# Nanobody design against an actinomycete LuxR family regulator

The target is a LuxR family transcriptional regulator from Actinomycetes.

Target sequence: MSVVTTSITASSTAAARTGAGPASRSVRTGAAAGRRRTYTAHTSPDVTITAAEAEFAGQFGSSPGEICGRALCDLLQASPPVRLRHRFTDLSEGRTNWFTERVTGRDGNGRDFSAVMTATAVTGPAGPAGLVILLRPLGEAPVPRPCEPTLSELDARVLEGVAGGASTVQLAARVYLSRQGVEYRVGQLLRRFEAPNRPALVARAHAMGLFAPGQWPPQVLPDFIA

Starting nanobody, numbered sequentially along the chain: EVQLLESGGGEVQPGGSLRLSCAASGSTFGILADSWYRQAPGKQREWVSTISRRGRTLYAESVKGRFTISRDNAKNTLYLQMSSLRAEDTAVYYCARLVRPPDLGGIPYMYWGQGTLVTVKP

Predicted starting complex, target first:
């Protein structure tokens, strides 16, 4: 399963350009006709929306420019409402690196909708840099079985490094590739997971269940490695 | 819905052994992995070990060779056998189950137990 302030499309558009174009047109998921998309937004560490896909904002009847600056908890609630704040507190204090929660919100026609939300901490060399939010509205039918990728050992190590905040240089040394080789592998992972950037790739990997839960440094569950 | 209940915590001398249990109840559909975590006073919760759906195991470096995770599928129970215990192993230990429930569109969800205290006396 299955939706504002400052325009942030300028900054996220620059970051997303490397991976967004082909993914938005990927017909590989069109083969499943009913495959549903997750809608992506980014927040500051205090969970204020800083960037959002048009489709994410559209779930709330907004545009990316209108939704930036909005506190995410003003748009989405868990049951009980305090639970979502507790989850974000755990993320901000480093007790978890991600969580999934069932939430409700209100669409542009004033109707309530339910969704599953995955929130993932963006980790940089200096620590937390904000969150990536994936939103999948519930109640869309049919619900396709998730693609469970089988990763090569190399791709698993690259994905783990990206999830742990490793730089391209650090990854290259770790996996014995050139910097260009690492960028090529990351690019292939971005395309495969339909992620516009590295933080979104990590969030999608969590949403697909690829990582050992709550582990730091992140490790891909062995069942997904060829 | 999944509920998890840890047991087996207690006090032990350095070098001693302890076995933790985590009784799961509710649905067993969609299990991806079962894990143990621990949280020492004043510290962040840290991952200890994971056993995947297919039985493959992962361990934090700090516990490798001393702790063994296992699961009894017939009893729906997760175990952590701890040996060669050290003072730094003192913590509240939590079990967690990651599932892919059908009613959430197949998106993974994590259930947590309430914890059991392990104290290794100096």
């Amino acid at each position: 399963m299955s939706v504002v302030t400052t325009s942030i499309t300028a900054s996220s558009t620059a970051a997303a350009r490397t991976g967004a174009g082909p993914a938005s047109r990927s017909v590989r998921t069109g083969a499943a006709a009913g495959r549903r998309r997750t809608y992506t937004a980014h927040t500051s560490p205090d969970v204020t929306i800083t960037a959002a896909e048009a489709e994410f904002a559209g779930q709330f009847g907004s545009s990316p420019g209108e939704i930036c600056g909005r506190a995410l908890c003003d748009l989405l609630q868990a049951s009980p409402p305090v639970r979502l704040r507790h989850r974000f507190t755990d993320l901000s204090e480093g007790r978890t690196n991600w969580f999934t929660e069932r939430v409700t919100g209100r669409d542009g026609n004033g109707r309530d909708f339910s969704a599953v939300m995955t929130a993932t901490a963006v980790t940089g060399p200096a620590g937390p840099a904000g969150l990536v939010i994936l939103l999948r509205p519930l109640g869309e039918a049919p619900v396709p079985r998730p693609c469970e990728p089988t990763l090569s050992e190399l791709d698993a190590r690259v994905l783990e490094g990206v999830a742990g905040g490793a730089s391209t240089v650090q990854l290259a040394a770790r996996v014995y590739l050139s910097r260009q080789g690492v960028e090529y592998r990351v690019g292939q992972l971005l395309r495969r997971f339909e992620a516009p950037n590295r933080p979104a790739l990590v969030a999608r990997a969590h949403a697909m269940g690829l990582f050992a839960p709550g582990q730091w440094p992140p490790q891909v569950l062995p069942d997904f490695i060829a | 819905e999944v509920q998890l209940l840890e047991s087996g915590g207690g006090e032990v001398q350095p070098g001693g052994s302890l076995r933790l249990s985590c009784a799961a109840s509710g649905s067993t559909f969609g299990i991806l992995a079962d894990s143990w975590y621990r949280q020492a006073p004043g510290k962040q919760r840290e991952w200890v070990s994971t056993i995947s759906r297919r039985g493959r195991t992962l361990y934090a470096e700090s516990v490798k060779g001393r702790f063994t995770i296992s699961r009894d599928n017939a009893k729906n129970t997760l175990y952590l056998q701890m040996s060669s215990l050290r003072a730094e192993d003192t913590a509240v230990y939590y079990c967690a189950r990651l599932v892919r429930p059908p009613d959430l569109g197949g998106i993974p969800y994590m259930y947590w137990g309430q914890g059991t205290l392990v104290t290794v006396k100096p």

All structures and outcomes are computed rather than measured, with each effect drawn from a comparison of predicted interfaces.

## CDR2 and the far end of CDR3

The first mutant changes R to H at position 54 and Y to N at position 109, which sharply lowers predicted affinity. In the starting design, CDR2's R54 lies against target D223 and hydrogen bonds to it through the binder backbone, while CDR3's Y109 rests on target T100. The mutant cannot be placed reliably, and either change could be responsible. The starting design remains the template, the best design so far.

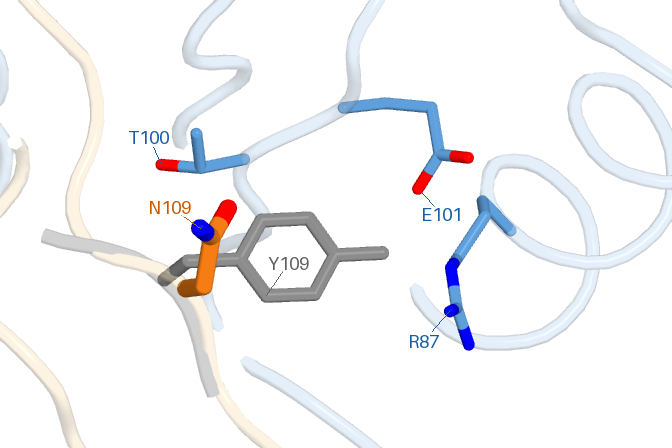
Y to N at position 109, overlaid on the template pose, with the old side chain gray, the new one orange, and target R87, T100 and E101 blue. Throughout, dashed lines are the polar contacts of just the one model drawn; the description keeps to bonds found in a majority of the models.

Carrying R to K at position 54 and I to Y at position 107, the binder is predicted to bind better than the template. K54 keeps the arginine's contacts. Where I107 touched target V116 and R136, the tyrosine also reaches T100, M117, T118 and A207. A broad ring covering more of the target's strands is the likelier explanation, though neither change is tested alone. Both enter the template.

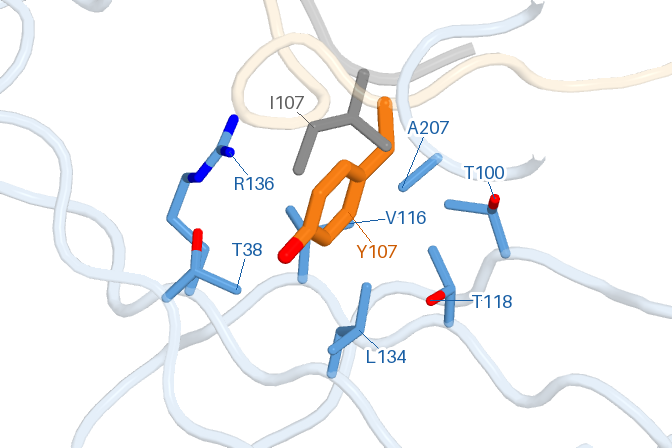
I to Y at position 107, among target T100, V116, T118, R136 and A207.

With R to Y at position 53 and P to Y at position 108, the modelled interaction is badly undermined. In the template, R53 forms a salt bridge with target E148, and P108 fits against target W98, A207 and G209. No dependable pose emerges, but the lost charge or crowding at 108 could account for the result.

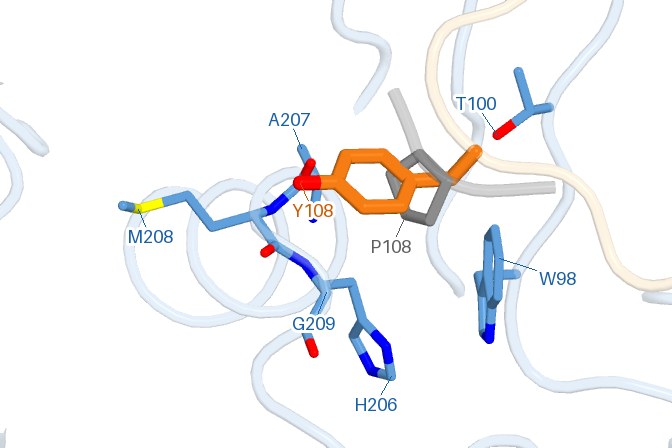
P to Y at position 108, overlaid on the template pose beside target W98, T100, A207 and G209.

What P to A at position 108 and Y to K at position 109 produce is tighter predicted binding. A108 keeps the backbone hydrogen bond to target T100 and adds one to the backbone of target A207, plausibly because alanine has the amide hydrogen that proline lacks. K109 still leans on T100, and trades the tyrosine's hydrogen bonds with target R83 and R87 for a salt bridge with target E101. Both changes are carried forward.

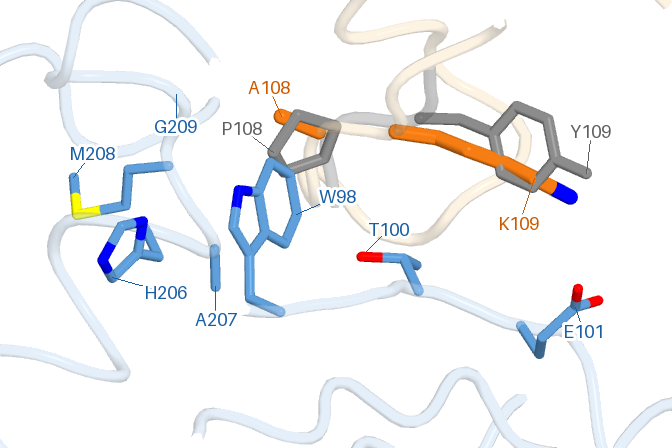
P to A at position 108 and Y to K at position 109, with target W98, T100, E101 and A207.

## Around target P213 and the strand face

Next come A to E at position 33 and M to L at position 110, and the outcome is a steep decline in predicted binding. In the template, CDR1's A33 meets target L221 and CDR3's M110 meets target P213. The mutant has no trustworthy pose, though pushing a carboxylate against a leucine looks costlier than exchanging two hydrophobic side chains.

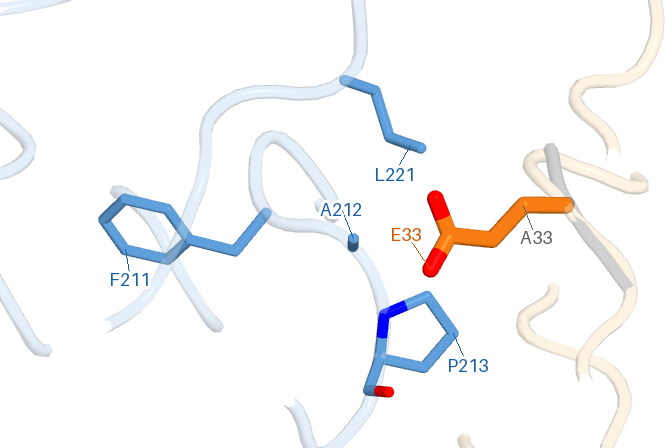
A to E at position 33, set on the template pose near target F211, P213 and L221.

The effect of K to R at position 54 and L to F at position 104 is that predicted binding gets weaker. R54 engages target D223 just as lysine does. F104 retains the leucine's contact with target V116 and adds T100, while binder D103 gains a salt bridge to target R102. These contacts do not explain the decline, and the template stands.

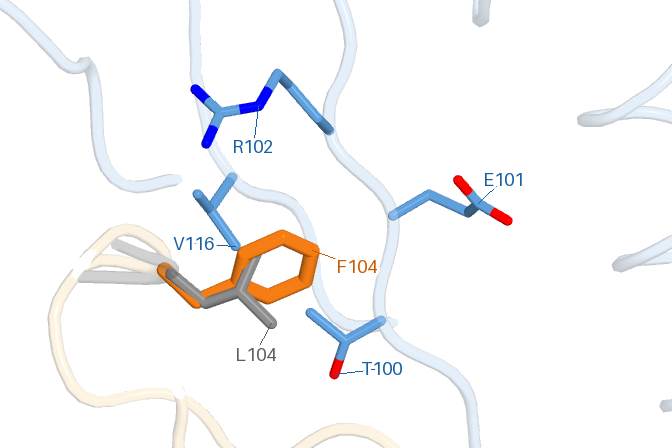
L to F at position 104, with target T100, E101, R102 and V116.

Changing R to L at position 56 and L to Y at position 98 greatly lowers predicted affinity. L56 still touches target P222 but cannot make the arginine's hydrogen bond to its backbone. Y98 keeps target G209 and P213 but loses target W98. Further along CDR3, L104 leaves target V116 and G105 loses its hydrogen bond to target R136, so the larger ring may be unseating the loop.

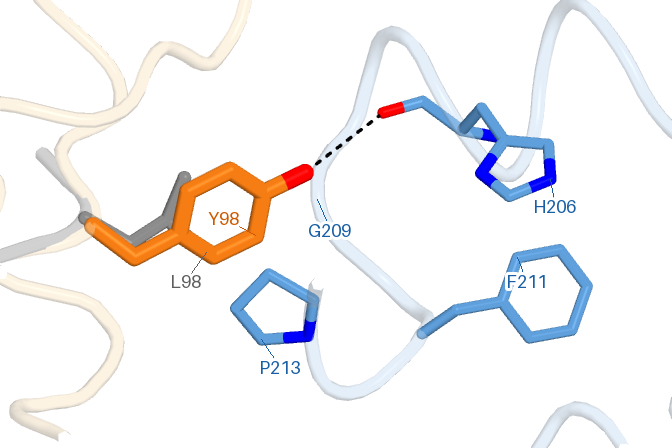
L to Y at position 98, with the template overlaid on the mutant pose beside target H206, G209, F211 and P213.

## The basic residues of CDR3 and CDR2

Carrying R to H at position 100 and Y to S at position 107, the binder is expected to bind far worse than the template. There, R100 pairs with target E148 and hydrogen bonds to the backbone of target M208, while Y107 covers the strands and hydrogen bonds to target T38. The mutant's placement is uncertain, but neither shorter side chain seems able to span the same distance.

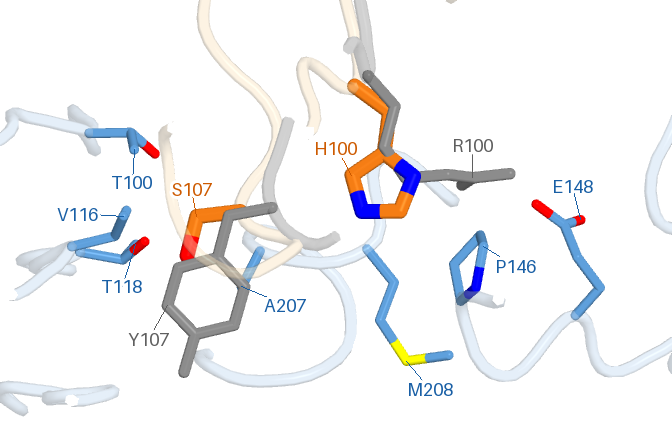
R to H at position 100 and Y to S at position 107, on the template pose with target V116, T118, E148 and M208.

With K to H at position 54 and R to H at position 56, the computed interaction is severely undermined. The template's K54 and R56 lie along target D223 and P222, respectively. Histidine is shorter and mostly neutral, so it may suit this acidic spot poorly, although there is no reliable pose to confirm that.

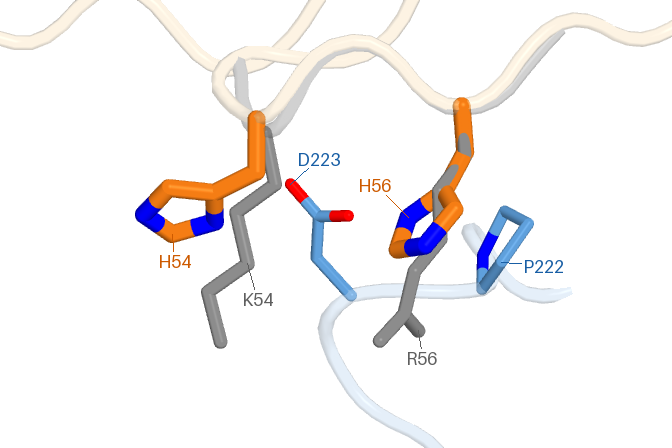
K to H at position 54 and R to H at position 56, on the template pose with target P222 and D223.

## CDR1 and the length of CDR3

What I to L at position 31 and M to L at position 110 produce is tighter modelled binding. Position 31 makes no consistent target contact with either residue, and L110 sits on target P213 as methionine did. Elsewhere, binder R100 settles against target M208 and binder D103 gains a salt bridge to target R102, so the benefit may be indirect. Both changes join the template. Since leucine is tolerated at 110 here, E33 becomes the stronger suspect in the earlier pairing.

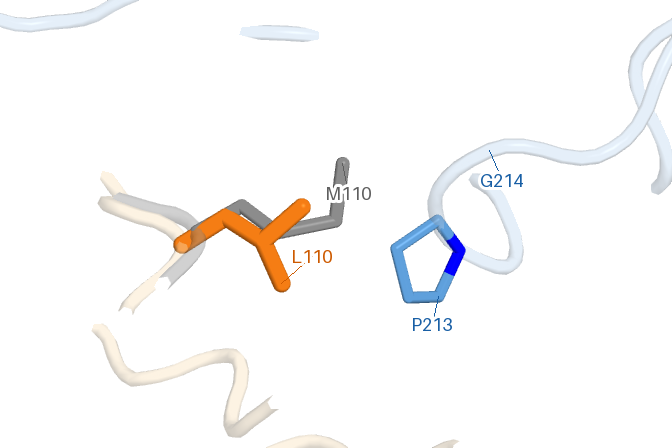
M to L at position 110, with target P213 and G214.

The next mutant takes R to V at position 56 and R to I at position 100, and predicted binding declines steeply. In the template, R56 rests on target P222, and R100 both touches target M208 and hydrogen bonds to its backbone. No convincing pose is found. The branched replacements lack arginine's reach, charge and hydrogen bond donors, any of which might matter.

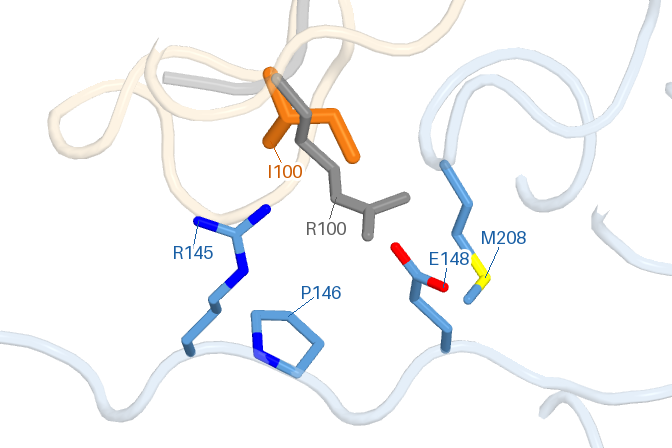
R to I at position 100, overlaid on the template pose near target R145, P146, E148 and M208.

The effect of D to L at position 103 and L to F at position 110 is much weaker modelled binding. D103's salt bridge and backbone hydrogen bond to target R102 disappear, and the binder shifts, leaving L103 grazing target D74, L75 and L76. F110 stays on target P213, but CDR3 loses contacts with target W98, V116 and R136. Either the missing charge or the added bulk could drive the shift.

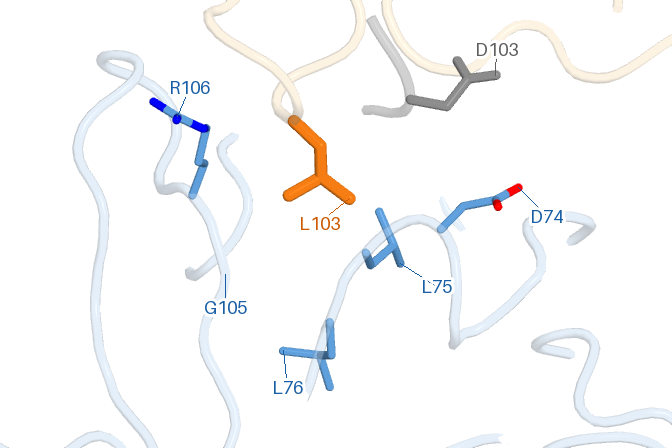
D to L at position 103, with the template overlaid on the mutant pose near target D74, L75 and L76.

Changing L to Y at position 32 and T to K at position 50 cuts predicted affinity sharply. The template's L32 lies on target G209, and T50, in CDR2, only brushes target P213 and L221. With no firm pose, the explanation is tentative: tyrosine may be too large, and lysine brings charge into nonpolar surroundings.

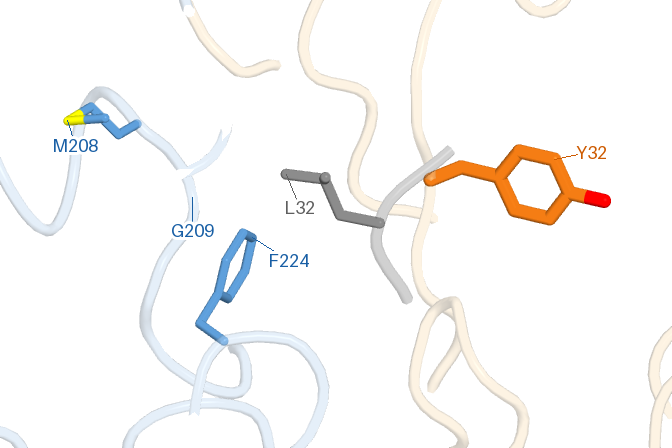
L to Y at position 32, set on the template pose with target M208, G209 and F224.

## CDR2 along target P222 and D223

Carrying R to N at position 53 and K to Y at position 54, the binder is predicted to bind far worse than the template. Both original residues hydrogen bond to target D223 through their backbones. The replacements could in principle do likewise, yet the mutant finds no settled pose, suggesting that positive charge or loop shape matters too.

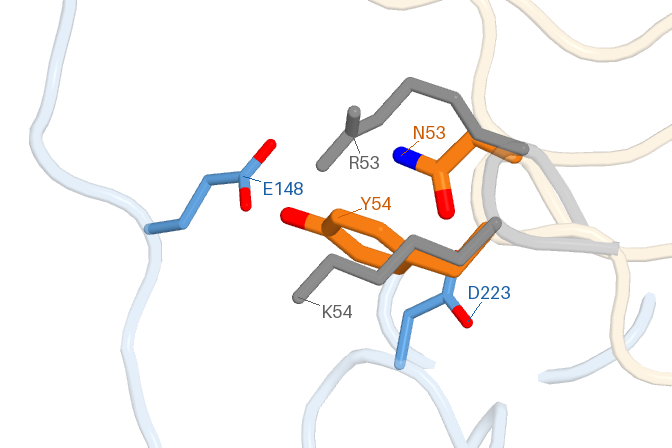
R to N at position 53 and K to Y at position 54, on the template pose with target E148 and D223.

With K to D at position 54 and L to F at position 58, the modelled interaction is heavily undermined. Aspartate would put a negative charge beside target D223, and phenylalanine may overfill the place where L58 meets target Q219 and P222. Both are inferences from the template, as the mutant cannot be positioned with confidence.

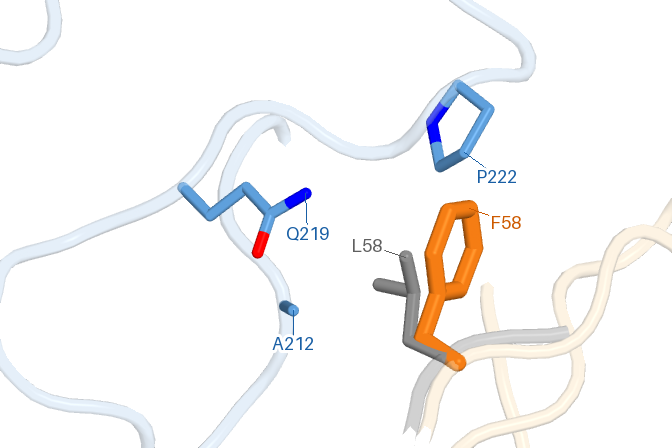
L to F at position 58, overlaid on the template pose beside target A212, Q219 and P222.

What R to L at position 56 and A to Q at position 108 produce is far weaker predicted binding. Leucine removes the long, charged side chain over target P222. Glutamine may crowd the spot where A108's backbone bonds to target T100 and A207, though no reliable pose shows this. Neither change is kept.

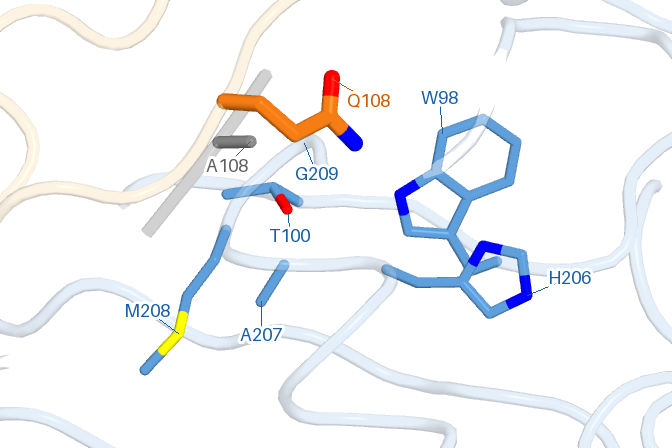
A to Q at position 108, with target W98, T100, A207 and G209.

## The interface as a whole

The best design is the template carrying L31, K54, Y107, A108, K109 and L110. Its interface is confidently modelled, and it is predicted to bind far better than the starting nanobody.

Final sequence: EVQLLESGGGEVQPGGSLRLSCAASGSTFGLLADSWYRQAPGKQREWVSTISRKGRTLYAESVKGRFTISRDNAKNTLYLQMSSLRAEDTAVYYCARLVRPPDLGGYAKLYWGQGTLVTVKP

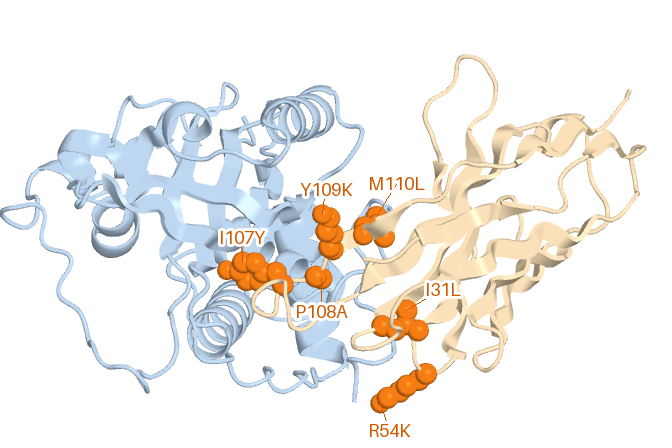
The final complex, with the target pale blue, the binder pale orange, and side chains that differ from the start as orange spheres.

Against the target's strands, the predictions favor a CDR3 with a broad aromatic residue at 107, a small residue with a free backbone amide at 108, and complementary charges: K109 for target E101 and D103 for target R102. They favor leucine at binder positions 98, 104 and 110, and arginine at 100 to reach the backbone of target M208.

Along the target's loop from G209 to D223, the favored binder keeps L32, A33 and L58 for nonpolar packing, Y37 and S52 for hydrogen bonds, and long basic side chains at 53, 54 and 56.

Because the changes come in pairs, each single-position preference is an inference. Taken together, the predictions argue against stripping positive charge from CDR2 or position 100, adding charge at 33 or 50, enlarging 108, or putting aromatic rings in place of the leucines that touch the target.